Researcher: An arginine stands out at this site on a heme-binding protein, offering a minibinder both a positive charge and a long stem to lie against.

The target sequence is: MSVTASQADTIVKRALEVGRANKLQPLTVAVLDAGGHLVAFHKEDGASIFREAIARGKAMGALGLGTDSANLAKVAADRPAFIQSAFVATGGQIIPVPGGVLIKDHSGKVIGAVGISGDVSEADEACGIAGIRTAGLSCAAIKDGRDCHLKAHL

The starting binder is: MSKFKTMSFEEVFAFMKEVIEDAEKGKTEKVYEKLEKLAEEYGGNITEIVEEAKKKELTPEYLDELFDRLLVGFGVRRHQKKEEEKKNQ

Predicted structure:
């Protein structure tokens, strides 16, 4: 099962809205399905030209290695040769810093990933989590159904 | 001696769960007290978020907005703390 176009549009829209509310630098948001194909994309005016590649690479690396890109940052610190080799082998599709978040259904199955680039990596990541939460989906930070009240009667 | 005290995503979730629970029980004064304490403890961008929240009706829709704004706000703080720690090594 993959993230739907409607869910992906919600994720993109919400990530951008919360980024504007927090006065972040211009964001670029990409949502990939479980097969790694682009489902939704938006680059805000003023975002630099490499932000698309970075946003997609954060999401793709998360999908391809099965973990959020924030965890890949830890791997890069511990095993830099592995991350460098994987970056080369995949043609630049691993960006090992926060901002790539696996999208999960309520059973915990990965159905896609969102990647965000534009401001500091931890804020980029938070925008993705907000988008996933608003779409009624899960990720590592949204651990169980007891948080359903936080989804405003979703 | 960190200048950038912060919250994890889990801590933001826990804080907002308490806020939403108080709001659902009609305990509006407790909500504002918690938000005021949050702004006092963390300062900076968190104070801005709290001051804006004080101007809003605490509807479920707004509490959802506030939650996401705090997630991002504390994301910025966590980055600032990490950068401060690198400088102090």
């Amino acid at each position: 099962m993959s993230v739907t176009a409607s869910q992906a549009d919600t994720i993109v829209k919400r990530a951008l809205e919360v980024g504007r509310a927090n006065k972040l630098q211009p964001l670029t948001v990409a949502v990939l399905d479980a097969g790694g194909h682009l489902v939704a994309f938006h680059k805000e005016d003023g975002a630099s030209i490499f932000r698309e590649a970075i946003a997609r690479g954060k999401a793709m690396g998360a999908l391809g290695l099965g973990t959020d890109s924030a965890n890949l940052a830890k791997v890069a610190a511990d095993r830099p040769a592995f991350i460098q080799s994987a970056f080369v082998a995949t043609g630049g599709q691993i960006i090992p810093v926060p901002g790539g978040v696996l999208i999960k259904d309520h059973s915990g199955k990965v159905i896609g990933a969102v990647g965000i680039s534009g401001d500091v990596s931890e804020a980029d990541e938070a925008c993705g989590i907000a988008g996933i939460r608003t779409a009624g989906l899960s990720c590592a930070a949204i651990k169980d159904g007891r948080d359903c009240h936080l989804k405003a009667h979703l | 001696m960190s200048k950038f005290k912060t919250m994890s995503f889990e801590e933001v979730f826990a804080f907002m769960k308490e806020v939403i629970e108080d709001a659902e029980k009609g305990k509006t004064e407790k909500v504002y007290e918690k938000l005021e304490k949050l702004a006092e403890e963390y300062g900076g961008n968190i104070t801005e978020i709290v001051e804006e929240a004080k101007k809003k009706e605490l509807t479920p829709e707004y509490l959802d907005e506030l939650f996401d704004r705090l997630l991002v706000g504390f994301g910025v703080r966590r980055h600032q703390k990490k950068e401060e720690e690198k400088k102090n090594q």

How do they meet?

Modeller: All structures and outcomes here are computed predictions, with no experiment behind them. That target residue, Arg133, forms salt bridges with binder Asp64 and Asp68 and touches binder Phe13 and Phe67. The binder's fourth helix supplies most of the interface, assisted by its first. Each round is compared with the baseline, the best design so far.

Researcher: What does G73P do in the fourth helix?

Modeller: It is predicted to impair binding severely. Binder Gly73 only grazes target Asn22, and the proline variant has no reliable placement. Proline probably distorts the helix.

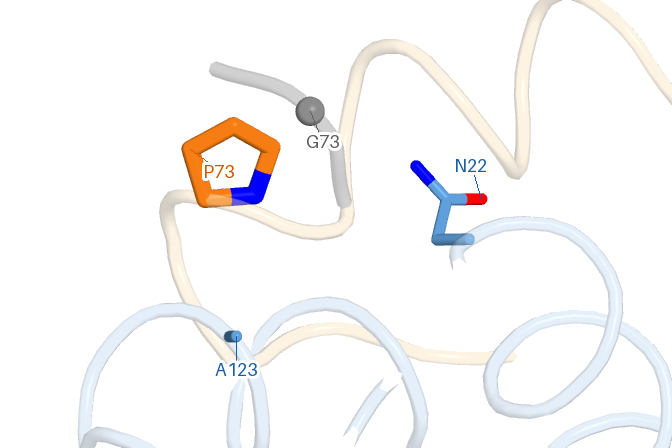
G73P is overlaid on the baseline pose, with the old residue gray, the new orange, and target Asn22 and Ala123 blue. Only one of the repeated predictions is pictured each time, with dashes for its possible hydrogen bonds; the text goes by what most predictions agree on, which may be fewer bonds.

Researcher: And K17M, in the first helix?

Modeller: That is far inferior by the score. Binder Lys17 has only marginal contact with target Arg146 and Leu150, which doesn't explain why methionine leaves the complex uncertain.

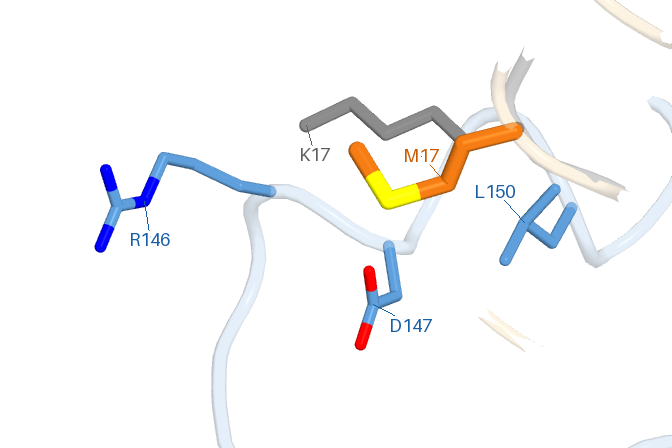
K17M is overlaid on the baseline pose near target Arg146, Asp147 and Leu150.

Researcher: What about K82G, late in the fourth helix?

Modeller: Binding becomes much less likely, by the model. Binder Lys82 forms a salt bridge with target Glu122, and no convincing complex emerges with glycine. Losing the charge may matter, as may loosening the helix.

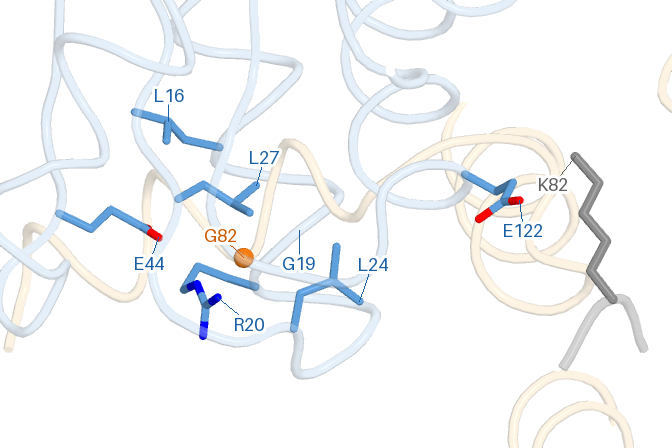
K82G is shown on the baseline pose, with target residues including Leu24 and Glu122.

Researcher: How does I49S fare in the third helix?

Modeller: It is much inferior by the score, with no dependable pose. Binder Ile49 merely brushes target Asn22, so a small polar serine may instead be weakening the binder's own packing.

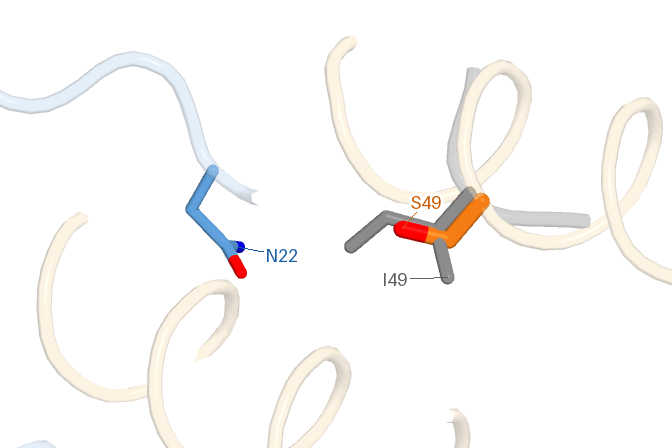
I49S is superimposed on the baseline pose beside target Asn22.

Researcher: Suppose the fourth helix takes D68L, L71E, R78Y and H79R together?

Modeller: The set is predicted to impair binding greatly. In the baseline, binder Asp68 bridges target Arg14 and Arg133, and binder His79 hydrogen-bonds to target Glu122, while binder Leu71 and Arg78 hardly reach the target. The variant cannot be placed reliably, and no single change can be blamed.

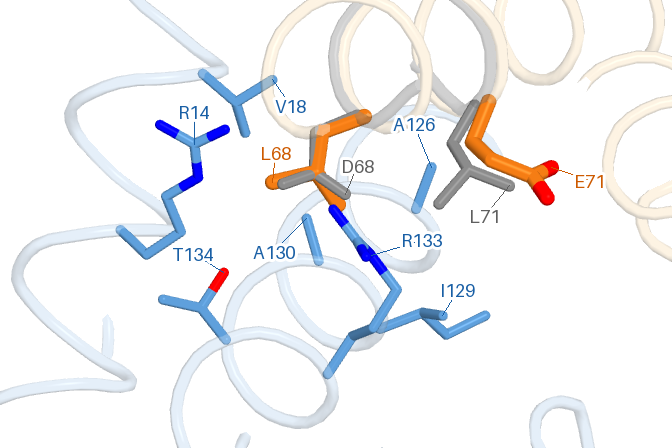
D68L and L71E are overlaid on the baseline pose near target Arg14, Ile129 and Arg133.

Researcher: What of F13L, D64E, F67Y and K82R?

Modeller: They come out about level by the score, so the starting design remains the baseline. Binder Glu64 and Arg82 preserve the salt bridges to target Arg133 and Glu122, and binder Tyr67 still rests on target Arg133 and Leu150. Binder Leu13 retains only target Ile142, while binder Lys17 gains a bridge to target Asp147. Conserving the charges and general character may explain the tolerance.

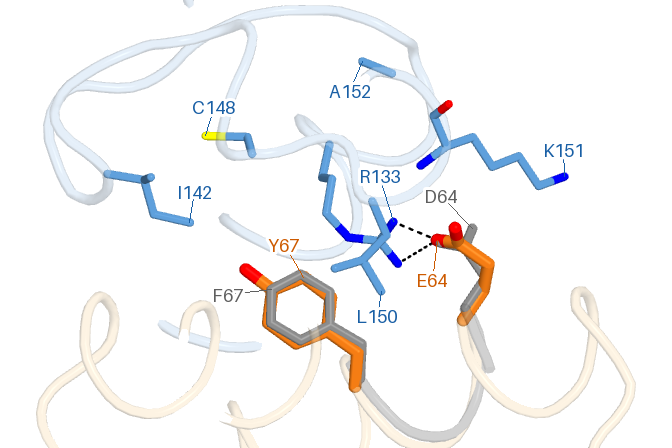
D64E and F67Y appear with target Arg133, Ile142 and Leu150.

Researcher: And D64N, R69E, L71M and G73Q?

Modeller: By the model, this variant is far less likely to bind, and its pose is unresolved. It removes the charge that binder Asp64 offers target Arg133 and reverses that of binder Arg69, which contacts target Ala21 and Asn22. The other two positions touch the target only lightly, but the effects cannot be separated.

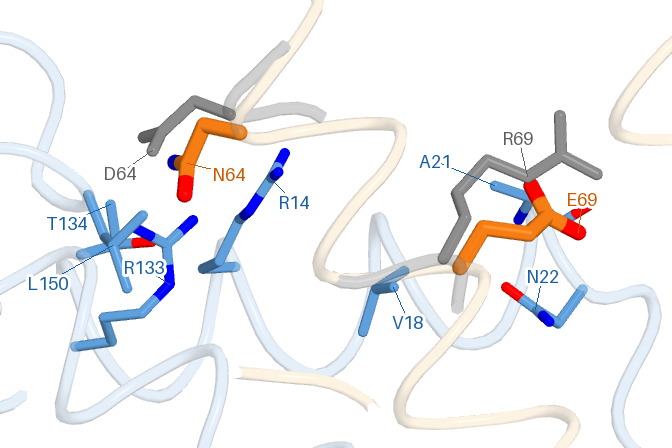
D64N and R69E are laid onto the baseline pose near target Ala21, Asn22 and Arg133.

Researcher: What happens with I20L, E65P, D68I and V72L?

Modeller: The combination is far inferior by the score and finds no trustworthy placement. Binder Glu65 and Asp68 both lose the charge that pairs with target Arg14. Binder Ile20 normally meets target Leu150, and binder Val72 nestles among target Val18, Leu24 and Ala126. Lost salt bridges, crowding or the proline could each contribute.

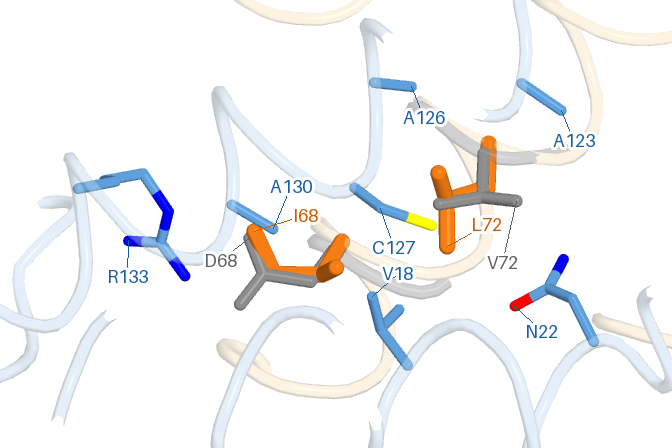
D68I and V72L are overlaid on the baseline pose near target Val18, Ala126 and Arg133.

Researcher: What about D68K alone?

Modeller: It is predicted to impair binding sharply, leaving no credible pose. Binder Asp68 lies against target Val18 and Ala130 and pairs with both Arg14 and Arg133. Those arginines presumably repel a lysine.

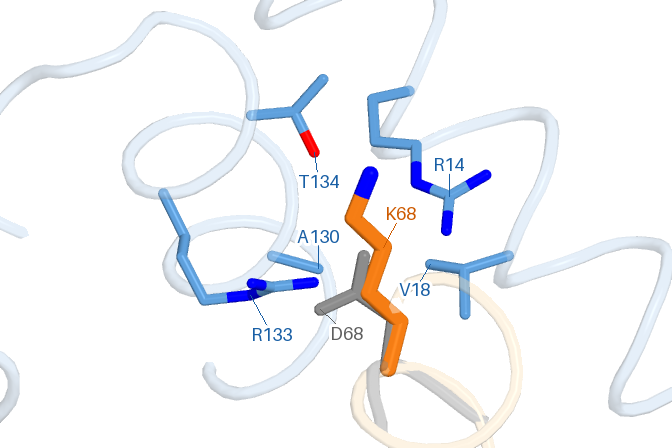
D68K is shown on the baseline pose with target Arg14, Ala130 and Arg133.

Researcher: And R69E alone?

Modeller: The model makes binding far less likely and settles on no clear arrangement. Binder Arg69 rests on target Ala21 and hydrogen-bonds to its backbone. Glutamate cannot donate that bond, a plausible cause.

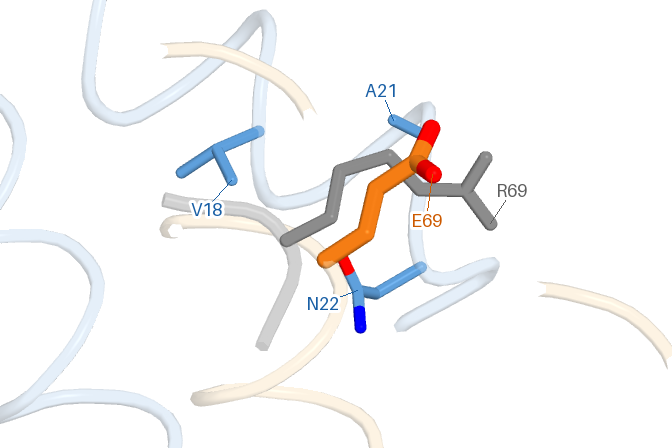
R69E is superimposed on the baseline pose near target Val18, Ala21 and Asn22.

Researcher: How does H79L compare?

Modeller: It is greatly inferior by the score. Leucine still touches target Val120 and Glu122 but lacks histidine's hydrogen bond to the latter. Binder Phe9 also loses target Ala141, and binder Arg69 loses some contact with target Ala21 and Asn22, so the cost may be spread across the interface.

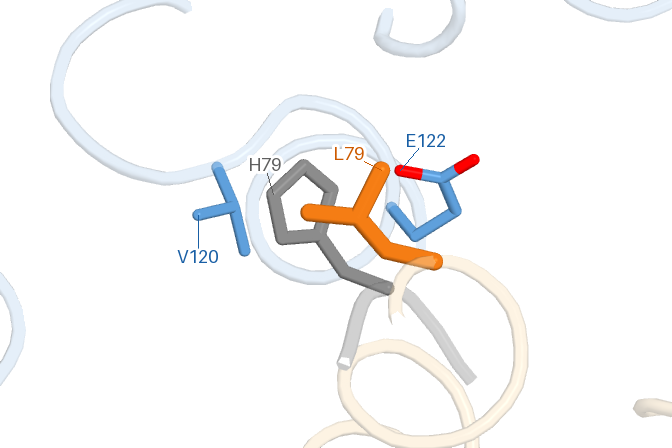
H79L appears beside target Val120 and Glu122.

Researcher: What does F13D do in the first helix?

Modeller: The change is predicted to impair binding heavily, and the pose becomes uncertain. Binder Phe13 lies against target Arg133, Ile142 and Asp147. Aspartate probably fills that space poorly and brings a like charge near Asp147.

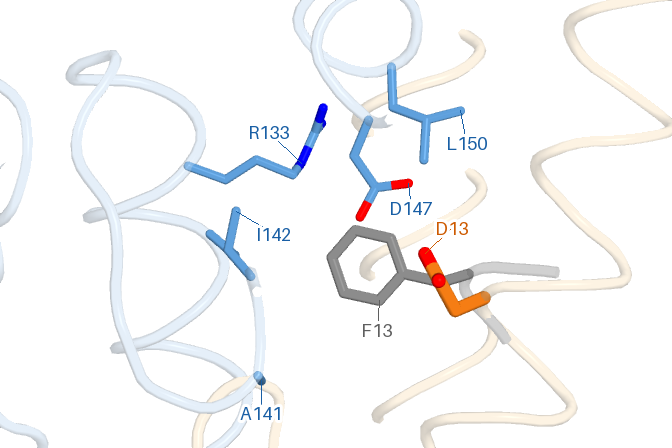
F13D is overlaid on the baseline pose near target Arg133, Ile142 and Asp147.

Researcher: And F13M?

Modeller: That variant is less likely to bind, by the model. Methionine keeps target Ile142 and reaches Cys148 but gives up Arg133 and Asp147. A flexible hydrophobic chain seems to replace the ring only partly.

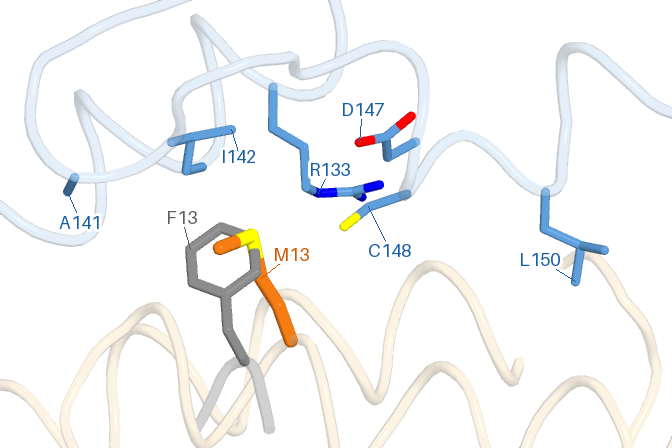
F13M is shown with target Arg133, Ile142 and Cys148.

Researcher: What about E65D, in the fourth helix?

Modeller: It is predicted to improve binding and becomes the new baseline. Both acids form a salt bridge with target Arg14, so the contacts don't explain the gain. The shorter side chain may have less freedom to lose on pairing.

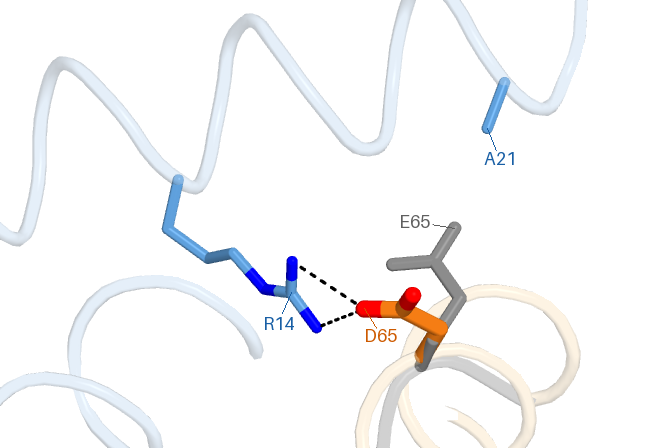
E65D appears with target Arg14 and Ala21.

Researcher: With E65D carried forward, how does K17L fare?

Modeller: It is inferior by the score and is dropped. In this baseline, binder Lys17 leans on target Leu150, whereas leucine only skims Arg146. Binder Asp64 gains contact with target Leu150, but binder Ile20 loses target Ala152. Taken with K17M, this suggests that lysine's reach or charge is useful.

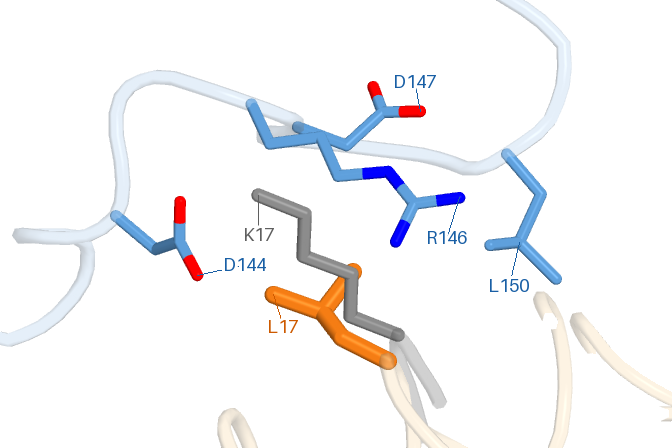
K17L is shown near target Arg146, Asp147 and Leu150.

Researcher: And V76L, in the fourth helix?

Modeller: Binding is less likely, by the model, so valine stays. Binder Val76 scarcely reaches target Leu24, Val120 and Ala123, while leucine presses against Leu24 and Ala123. Other contacts appear too, but binder Val72 loses target Cys127 and binder Ile20 loses target Ala152. The extra bulk may shift the binder's seating.

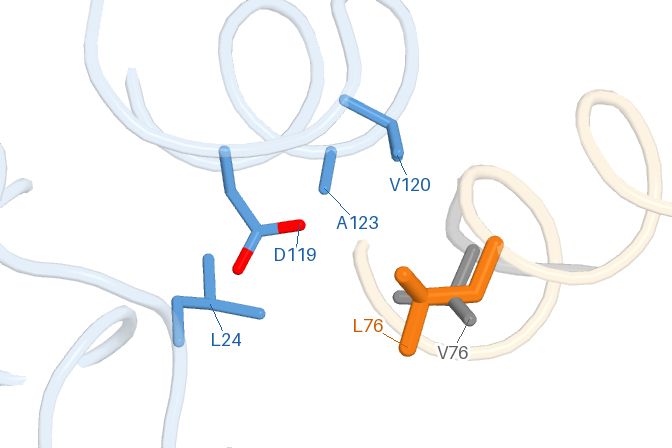
V76L appears among target Leu24, Val120 and Ala123.

Researcher: What does D68E do?

Modeller: It is predicted to impair binding and is not kept. Glutamate preserves the bridges to target Arg14 and Arg133 and adds a hydrogen bond to Thr134, but leaves Val18. Binder Asp64 loses its backbone hydrogen bonds to both arginines, and binder Phe13 loses target Cys148. Length apparently matters as well as charge.

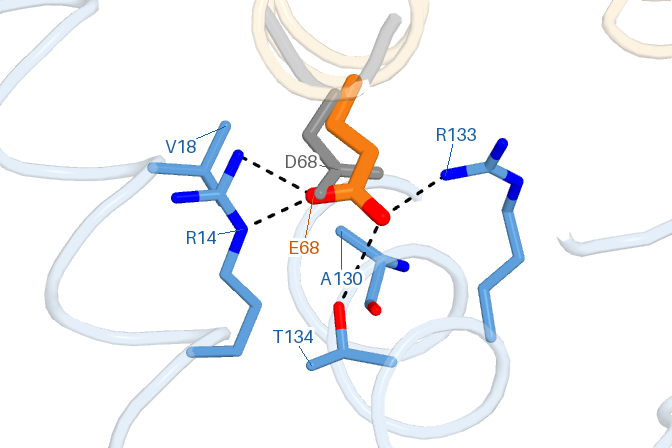
D68E is shown with target Arg14, Val18, Arg133 and Thr134.

Researcher: What about F9N, P60A, D64N and F67L?

Modeller: Together they are superior by the score and join the baseline. In the first helix, binder Asn9 largely relinquishes phenylalanine's packing on target Glu125, Ala126 and Ile129. In the fourth, binder Ala60 keeps target Ala152 and Leu154 but not His153. Binder Asn64 trades its bonds to target Arg14 and Arg133 for a hydrogen bond to the backbone of target Ala152, and binder Leu67 touches target Leu150 as well as Arg133. Binder Arg78 also replaces His79 as a partner of target Glu122, forming a salt bridge. No one change can take the credit.

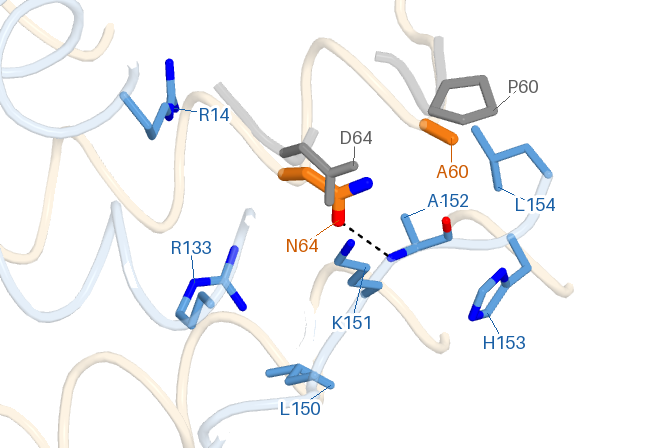
D64N and P60A appear with target Arg133, Lys151, Ala152 and Leu154.

Researcher: Which design is best overall?

Modeller: The one carrying F9N, P60A, D64N, E65D and F67L. It is far superior to the start by the score, and its interface is predicted with confidence.

Its sequence is: MSKFKTMSNEEVFAFMKEVIEDAEKGKTEKVYEKLEKLAEEYGGNITEIVEEAKKKELTAEYLNDLLDRLLVGFGVRRHQKKEEEKKNQ

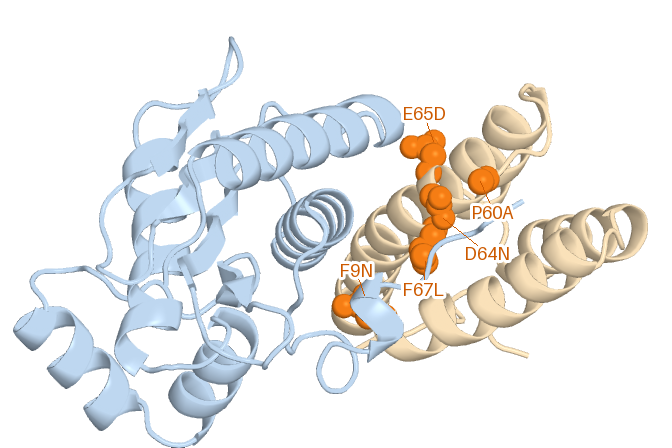
The whole final complex shows the target in pale blue and the binder in pale orange, with side chains that differ from the start as orange spheres.

Researcher: What does this target want from a binder?

Modeller: The predictions favor a helix with short acids facing the target's arginines: binder Asp68 between Arg14 and Arg133, and binder Asp65 beside Arg14. Further along, they favor binder Arg69 donating a hydrogen bond to the backbone of target Ala21, and binder Val72 in the patch around target Val18 and Leu24. Target Glu122 takes positive partners at binder positions 78 and 82, with histidine preferred to leucine at 79.

In the first helix, the predictions favor binder Phe13 against target Arg133 and Ile142, and binder Lys17 and Ile20 against target Leu150. Binder Ala60, Asn64 and Leu67 also engage the target's terminal loop, though they are supported only as part of a group.

They disfavor reversing the charge at binder position 68 or 69, an acid at 13, hydrophobic replacements at 17, serine at 49, longer side chains at 68 or 76, and helix-disrupting choices such as proline at 73 or glycine at 82.